# Fitting a nanobody to a bacterial pterin synthase

An aspartate on the surface of 6-carboxy-5,6,7,8-tetrahydropterin synthase from Clostridium, with a glutamate right beside it, marks one side of the site explored here. The binder was a 125-residue nanobody. All structures and outcomes below are model predictions, and experiments might tell a different story.

Target sequence: MNTYYKFKFYINGRHSVTFGTNKSNIHPHTWEVVLIMKTKLDEEVNFTIFEKKLEEYFSNYEGKYLNELDEFIDINPTMENMGKILCEDIKALVDDEVLILKKIEISENPMRTYIIETI

Starting nanobody: EVQLQASGGGFVQPGGSLRLSCAASGYTNGYLLMGWFRQAPGKEREFVSAINIYNSSKTYYADSVKGRFTISRDNSKNTVYLQMNSLRAEDTATYYCAPLHLRSISSSTVRVKYWGQGTQVTVSS

This is the structural model for those sequences.
Amino acid sequence: MNTYYKFKFYINGRHSVTFGTNKSNIHPHTWEVVLIMKTKLDEEVNFTIFEKKLEEYFSNYEGKYLNELDEFIDINPTMENMGKILCEDIKALVDDEVLILKKIEISENPMRTYIIETI
Amino acid sequence: EVQLQASGGGFVQPGGSLRLSCAASGYTNGYLLMGWFRQAPGKEREFVSAINIYNSSKTYYADSVKGRFTISRDNSKNTVYLQMNSLRAEDTATYYCAPLHLRSISSSTVRVKYWGQGTQVTVSS
């Protein structure tokens, strides 16, 4: 039997994205970010500390125009690229002796979710 | 606005030690790391070390300093330290601290938006 923890966060922000030569207008989204985590050692985890770290990390994006963030100066701020950046940052943020990020899902509307499974 | 103050430089003999400090104020969210860079006269600025400010067990070192330098962070003071041991003449440089994104470490192109004042480290007999 495999068990996982699901954490759900929301980011309110704005972005403009480029497709070929066309750049969209600046528009808002509420991105839903879902994290699937596994504990390494069947030990009790202090989820309050972990959740606070993630809230602090996600505040980096909250209320922001993503295109102005240093992370996106040379990166088209699509949901997919945002998801890739979040994945790598959160992997580095978590204590990999206690929690392992298994999957991240990012969505800007309920019909479509971009999913990254870690190896 | 981010303001970065690097301090702790000085003159030291080869084999000696120094501890550098970097105090940040007005630090904006959006950076996972705080890092140290150095620039010797006539050379390009190069990466030295970085620490993850959300998980201080995650540290990064240039090959040239591994085993001699140790980066650490004091959460209560929002201060990052670089303990430099077994100093060599080739460590002589101006040392800078800067906030970084994680991908800046894995890229051949280091992107730093906010440079503070540097602190001079001189290793000489």

Numbering runs sequentially along each chain, without any antibody scheme. That aspartate is the target's D70, part of a largely helical, acidic surface. At the outset, the nanobody's Y31, H101 and K113 gathered around it, while binder L32, Y54 and L102 lay against a stretch including target Y57, A92 and L93. Each mutant was built on the best design so far, the current lead, and compared with it.

## 1. G30T

The model suggested that G30T, in CDR1, left affinity where it was. Glycine had hydrogen-bonded to target N60 through its backbone. Threonine instead rested against target N60, Y61 and E71, offering E71 a hydrogen bond. Meanwhile, binder Y54 lost touch with target E56 and Y57, so gains and losses may have cancelled. The starting design remained the lead.

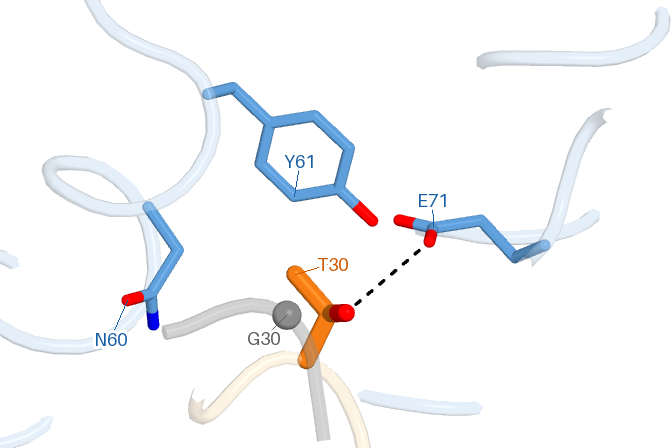
G30T beside target N60, Y61 and E71, with the old side chain gray, the new one orange and target residues blue. Throughout, dashed lines are the polar contacts of just the one model drawn; a bond that most other predictions lack is treated as absent in the text.

## 2. T28D

T28D made no difference to predicted binding. This CDR1 threonine had no steady contact with the target, and aspartate only grazed target N60 and K64. A charge so far out on the rim probably had little to work with, and the substitution was set aside.

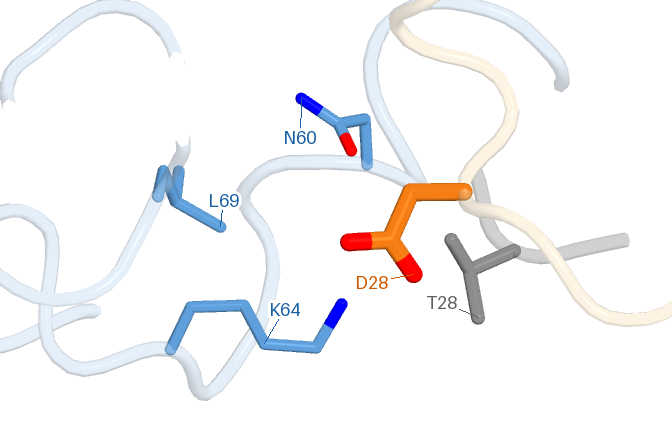
T28D with target N60, K64 and L69.

## 3. L102I

Relative to the current lead, L102I made the modelled interaction neither stronger nor weaker. In CDR3, leucine had leaned on target E88 and A92. Isoleucine, equally large but differently branched, kept both and reached D89, while binder N55 lost its contact with target L93. The lead was unchanged.

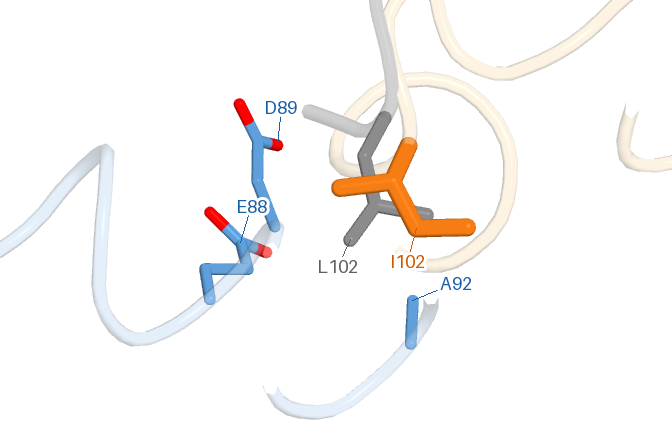
L102I against target E88, D89 and A92.

## 4. G30R/L32I

In predicted binding, G30R/L32I had the advantage over the current lead. Where glycine had offered only a backbone hydrogen bond, arginine lay along target N60 and Y61 and formed salt bridges with D70 and E71. A long, positive side chain is a natural partner for that acidic pair.

Also in CDR1, position 32 traded target Y57 and D89 for the hydrophobic L93. The whole pose shifted, with binder N29 meeting target E56 and Y57 as binder Y54 left them. This mutant could not separate the effects of its substitutions, and both went into the new lead.

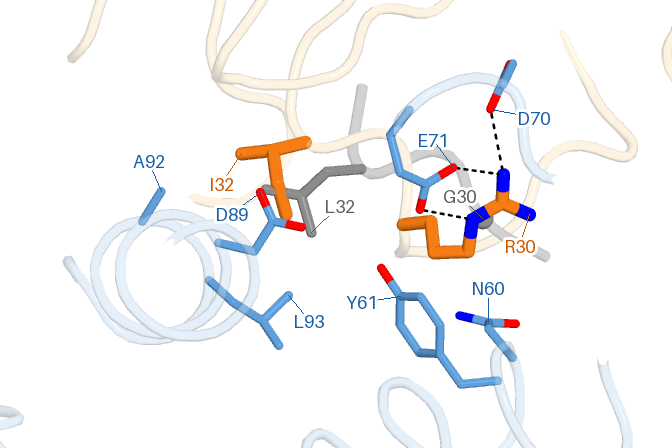
G30R/L32I among target N60, Y61, D70, E71, D89, A92 and L93.

## 5. N29S/S106G

After N29S/S106G, the binder was expected to hold the target more loosely than the current lead did. In CDR1, asparagine had touched target E56 and Y57 and hydrogen-bonded to N60 and the K53 backbone. The shorter serine kept only E56 and N60, and binder I32 also came off target L93.

Position 106, in CDR3, had no steady contact before or after, though glycine may have loosened the loop. Either substitution could have been responsible, and the mutant was dropped.

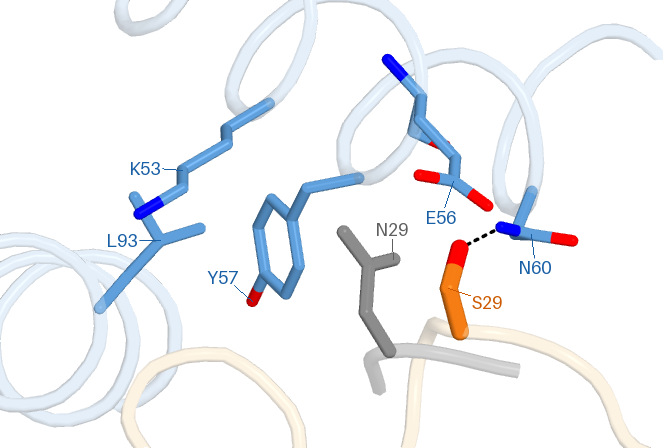
N29S near target K53, E56, Y57, N60 and L93.

## 6. R103S

The model suggested that R103S lowered affinity. This CDR3 arginine had formed a salt bridge with target D74 and rested on I85, whereas serine merely brushed E88. Other contacts rearranged, but the likely cost was losing both positive charge and reach over an acidic surface. The lead kept R103.

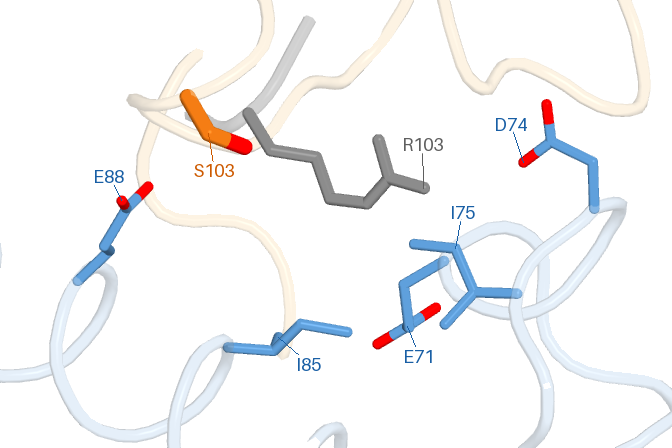
R103S with target E71, D74, I75, I85 and E88.

## 7. T28D/N29S/N55Q

T28D/N29S/N55Q made predicted binding stronger. Aspartate at 28 touched target N60, as threonine had. Serine at 29 kept the hydrogen bond to N60 but gave up target K53, E56 and Y57. In CDR2, N55 had hydrogen-bonded to target D95 and touched D96, while glutamine only skimmed that area. Binder R30 settled against target E71.

These mostly thinner contacts did not explain the gain, and no one substitution could be credited. Still, N29S was evidently tolerable in this company. All three entered the lead.

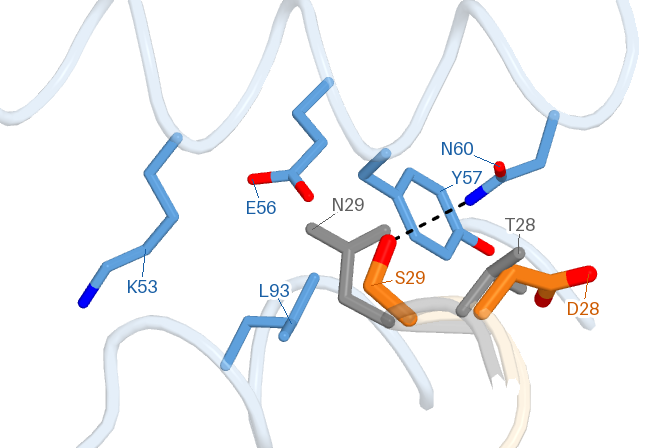
N29S and T28D with target K53, E56, Y57, N60 and L93.

## 8. D28F/I32T/S56T

Relative to the current lead, D28F/I32T/S56T made the predicted interaction much weaker, and the model could no longer place the binder reliably. In the lead, D28 had touched target N60, I32 had nestled against D89, A92 and L93, and S56 in CDR2 had met D95. A polar threonine at 32 might suit that partly hydrophobic patch poorly, but the bulky phenylalanine or the combination could also have been at fault. None was kept.

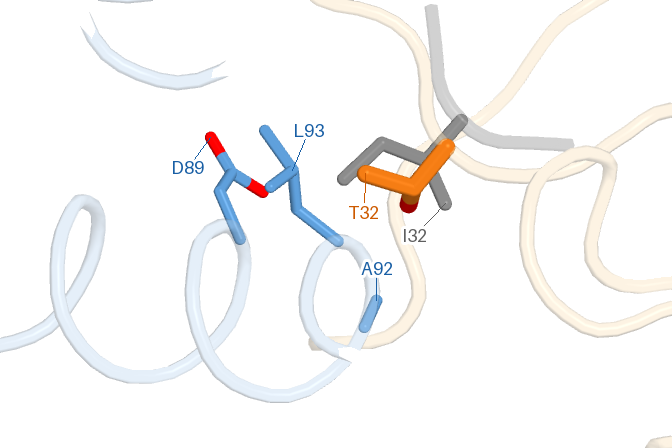
I32T beside target D89, A92 and L93.

## 9. R30T

Between R30T and the current lead, predicted binding favored the lead by a wide margin. Arginine had stretched across target N60 and Y61 to a salt bridge with E71. With threonine, which is short and neutral, no dependable pose emerged.

Threonine here had been harmless in the starting design, so the later interface had apparently come to rely on arginine. R30 stayed.

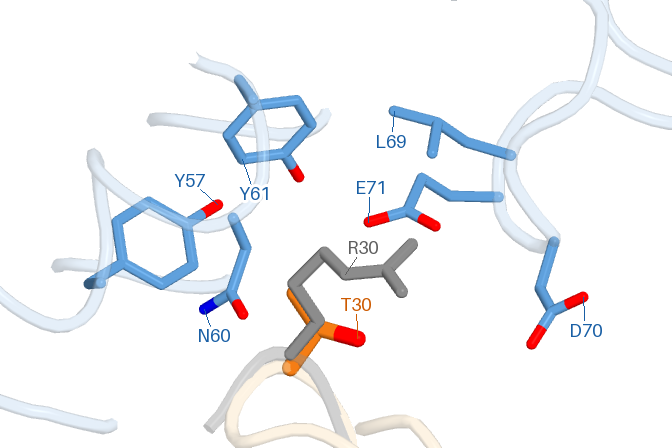
R30T with target Y57, N60, Y61, L69, D70 and E71.

## 10. Y31W/R103K

After Y31W/R103K, the binder was expected to hold on far more loosely than the current lead, and its position became uncertain. In CDR1, Y31 had hydrogen-bonded to target D70, and tryptophan is bulkier and lacks tyrosine's hydroxyl. Lysine kept the charge at 103, but not the broad guanidinium group of the arginine that had engaged target D74 and I85. Either change might have mattered, and both were discarded.

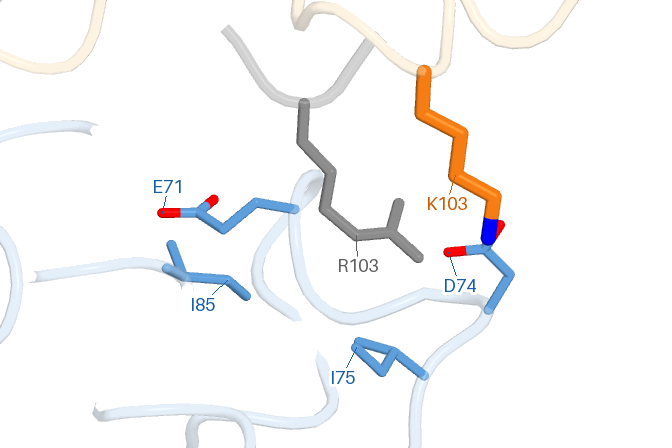
R103K laid onto the earlier design's pose, with target E71, D74, I75 and I85.

## 11. I32V/Y54W/L102I

The model suggested that I32V/Y54W/L102I left affinity far lower than before, with no trustworthy pose to inspect. Binder I32 and Y54, the latter in CDR2, had both rested on target L93, and binder L102 on E88. Shrinking one partner of L93 while enlarging the other may have spoiled the fit. L102I had been neutral alone, though in an earlier design. The lead stood.

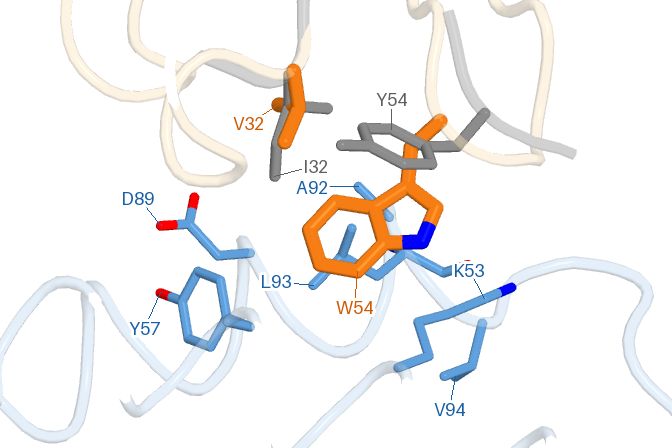
Y54W and I32V laid onto the earlier design's pose, with target K53, Y57, D89, A92, L93 and V94.

## 12. S29G/H101P

S29G/H101P made predicted binding much weaker, and no convincing arrangement was found. Serine had hydrogen-bonded to target N60, and H101 in CDR3 had lain against D70 and E71. Glycine removes the hydroxyl and adds flexibility, while proline replaces the polar ring and constrains the backbone. Either could have disturbed a contact loop, and neither was adopted.

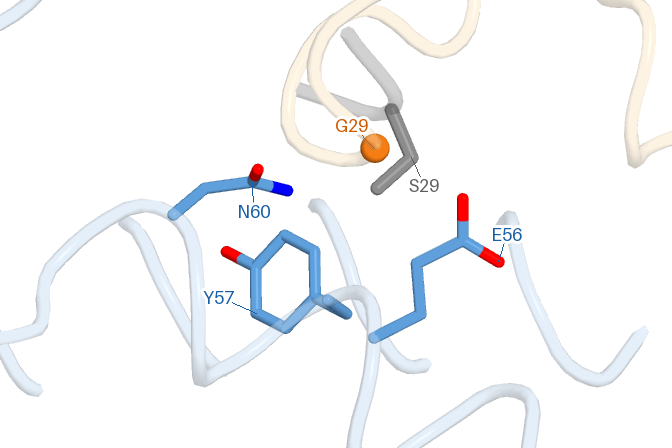
S29G near target E56, Y57 and N60.

## 13. L102V

Relative to the current lead, L102V made the modelled interaction stronger. Valine touched target E88 just as leucine had, and neighboring binder R103 came away from target I85. No new contact accounted for the gain, though a smaller side chain may have let CDR3 sit more comfortably. This mutant became the lead.

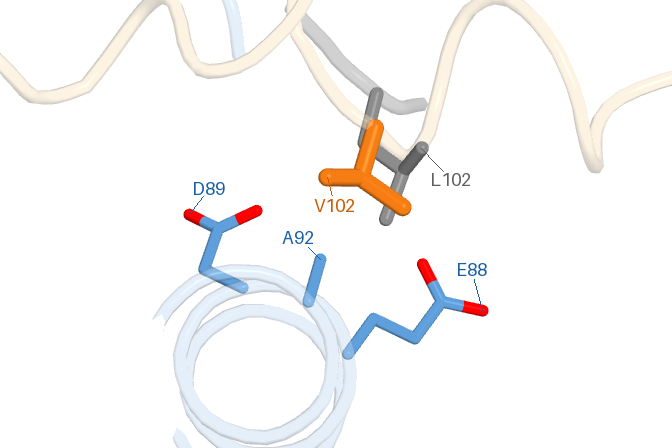
L102V against target E88, D89 and A92.

## 14. S56Y

S56Y and the current lead tied in predicted binding. Serine had touched target D95, whereas tyrosine found no steady partner, and binder S29 picked up a contact with target E56. The large ring apparently neither helped nor got in the way, and it was not retained.

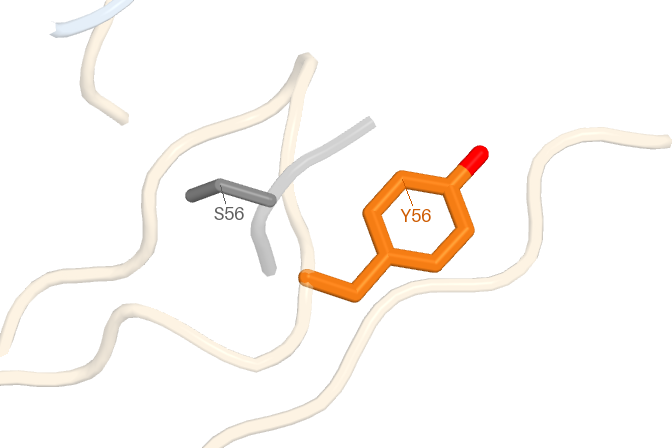
S56Y, with the old binder laid onto the new pose and no target residue close enough to draw.

## 15. S56T

After S56T, the binder was expected to hold on about as tightly as the current lead. The contact simply moved from target D95 to D96, exchanging one aspartate for another beside a small hydroxyl side chain. This hinted that S56T had not been the main problem in mutant 8. Serine stayed.

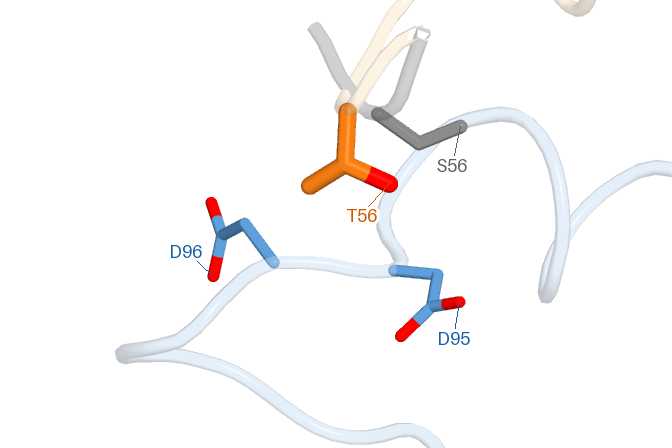
S56T beside target D95 and D96.

## 16. S56P

The model suggested that S56P raised affinity. Proline gave up serine's contact with target D95 and made no steady one of its own, but nearby binder K58 gained a hydrogen bond to the D95 backbone. Since tyrosine had also lost the contact without any benefit, proline's restriction of the CDR2 backbone was a plausible cause. The substitution was kept.

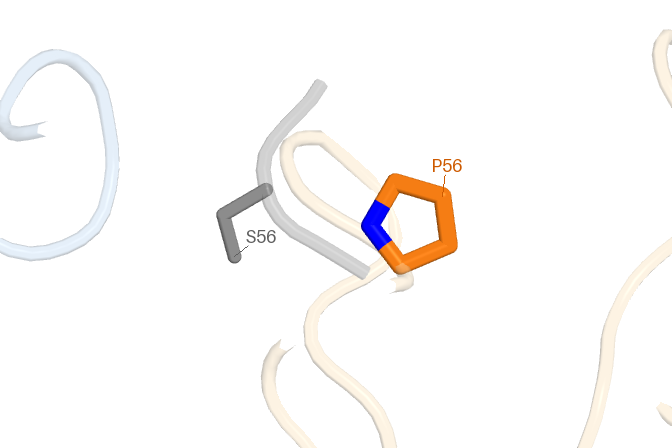
S56P, with the old binder laid onto the new pose and no target residue near enough to show.

## What this target wants

Mutant 16 was the best design overall, carrying T28D/N29S/G30R/L32I/N55Q/S56P/L102V. Its predicted binding was far better than the starting nanobody's, and its interface was modelled with confidence.

Final nanobody: EVQLQASGGGFVQPGGSLRLSCAASGYDSRYILMGWFRQAPGKEREFVSAINIYQPSKTYYADSVKGRFTISRDNSKNTVYLQMNSLRAEDTATYYCAPLHVRSISSSTVRVKYWGQGTQVTVSS

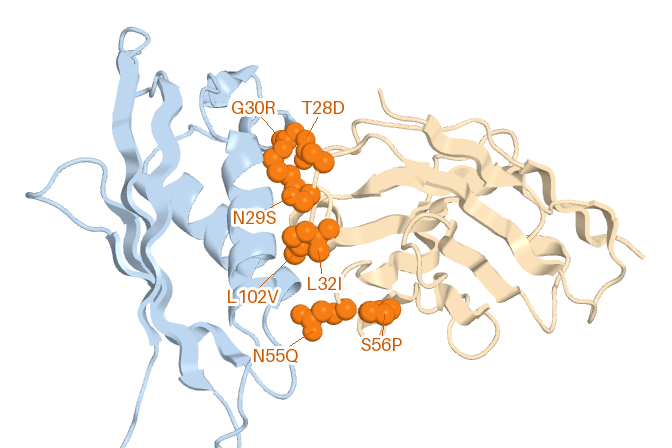
The final complex, with the target pale blue, the binder pale orange and side chains that differ from the start as orange spheres.

Above all, the predictions favored long, positive side chains facing the target's acids. Binder R30 bridged target D70 and E71, supported by Y31 and H101 hydrogen-bonding to D70. Binder R103 ended up paired with target E88, and R111 with D74. The evidence was clearest at 30 and 103, where replacing arginine with a short, neutral residue weakened predicted binding.

Around target A92 and L93, the favored design placed hydrophobic I32 and aromatic Y54, with binder N52, Q55 and K58 hydrogen-bonding to the target backbone between A92 and D95. A small polar residue at binder position 29 served target N60. The model also preferred compact valine at 102 and rigid proline at 56, although neither added a contact itself.

The predictions argued chiefly against shortening those arginines. They also advised caution with tryptophan at 31 or 54, phenylalanine at 28, smaller residues at 32, glycine at 29 or 106, proline at 101 and lysine at 103, though each of these was tested only alongside other substitutions.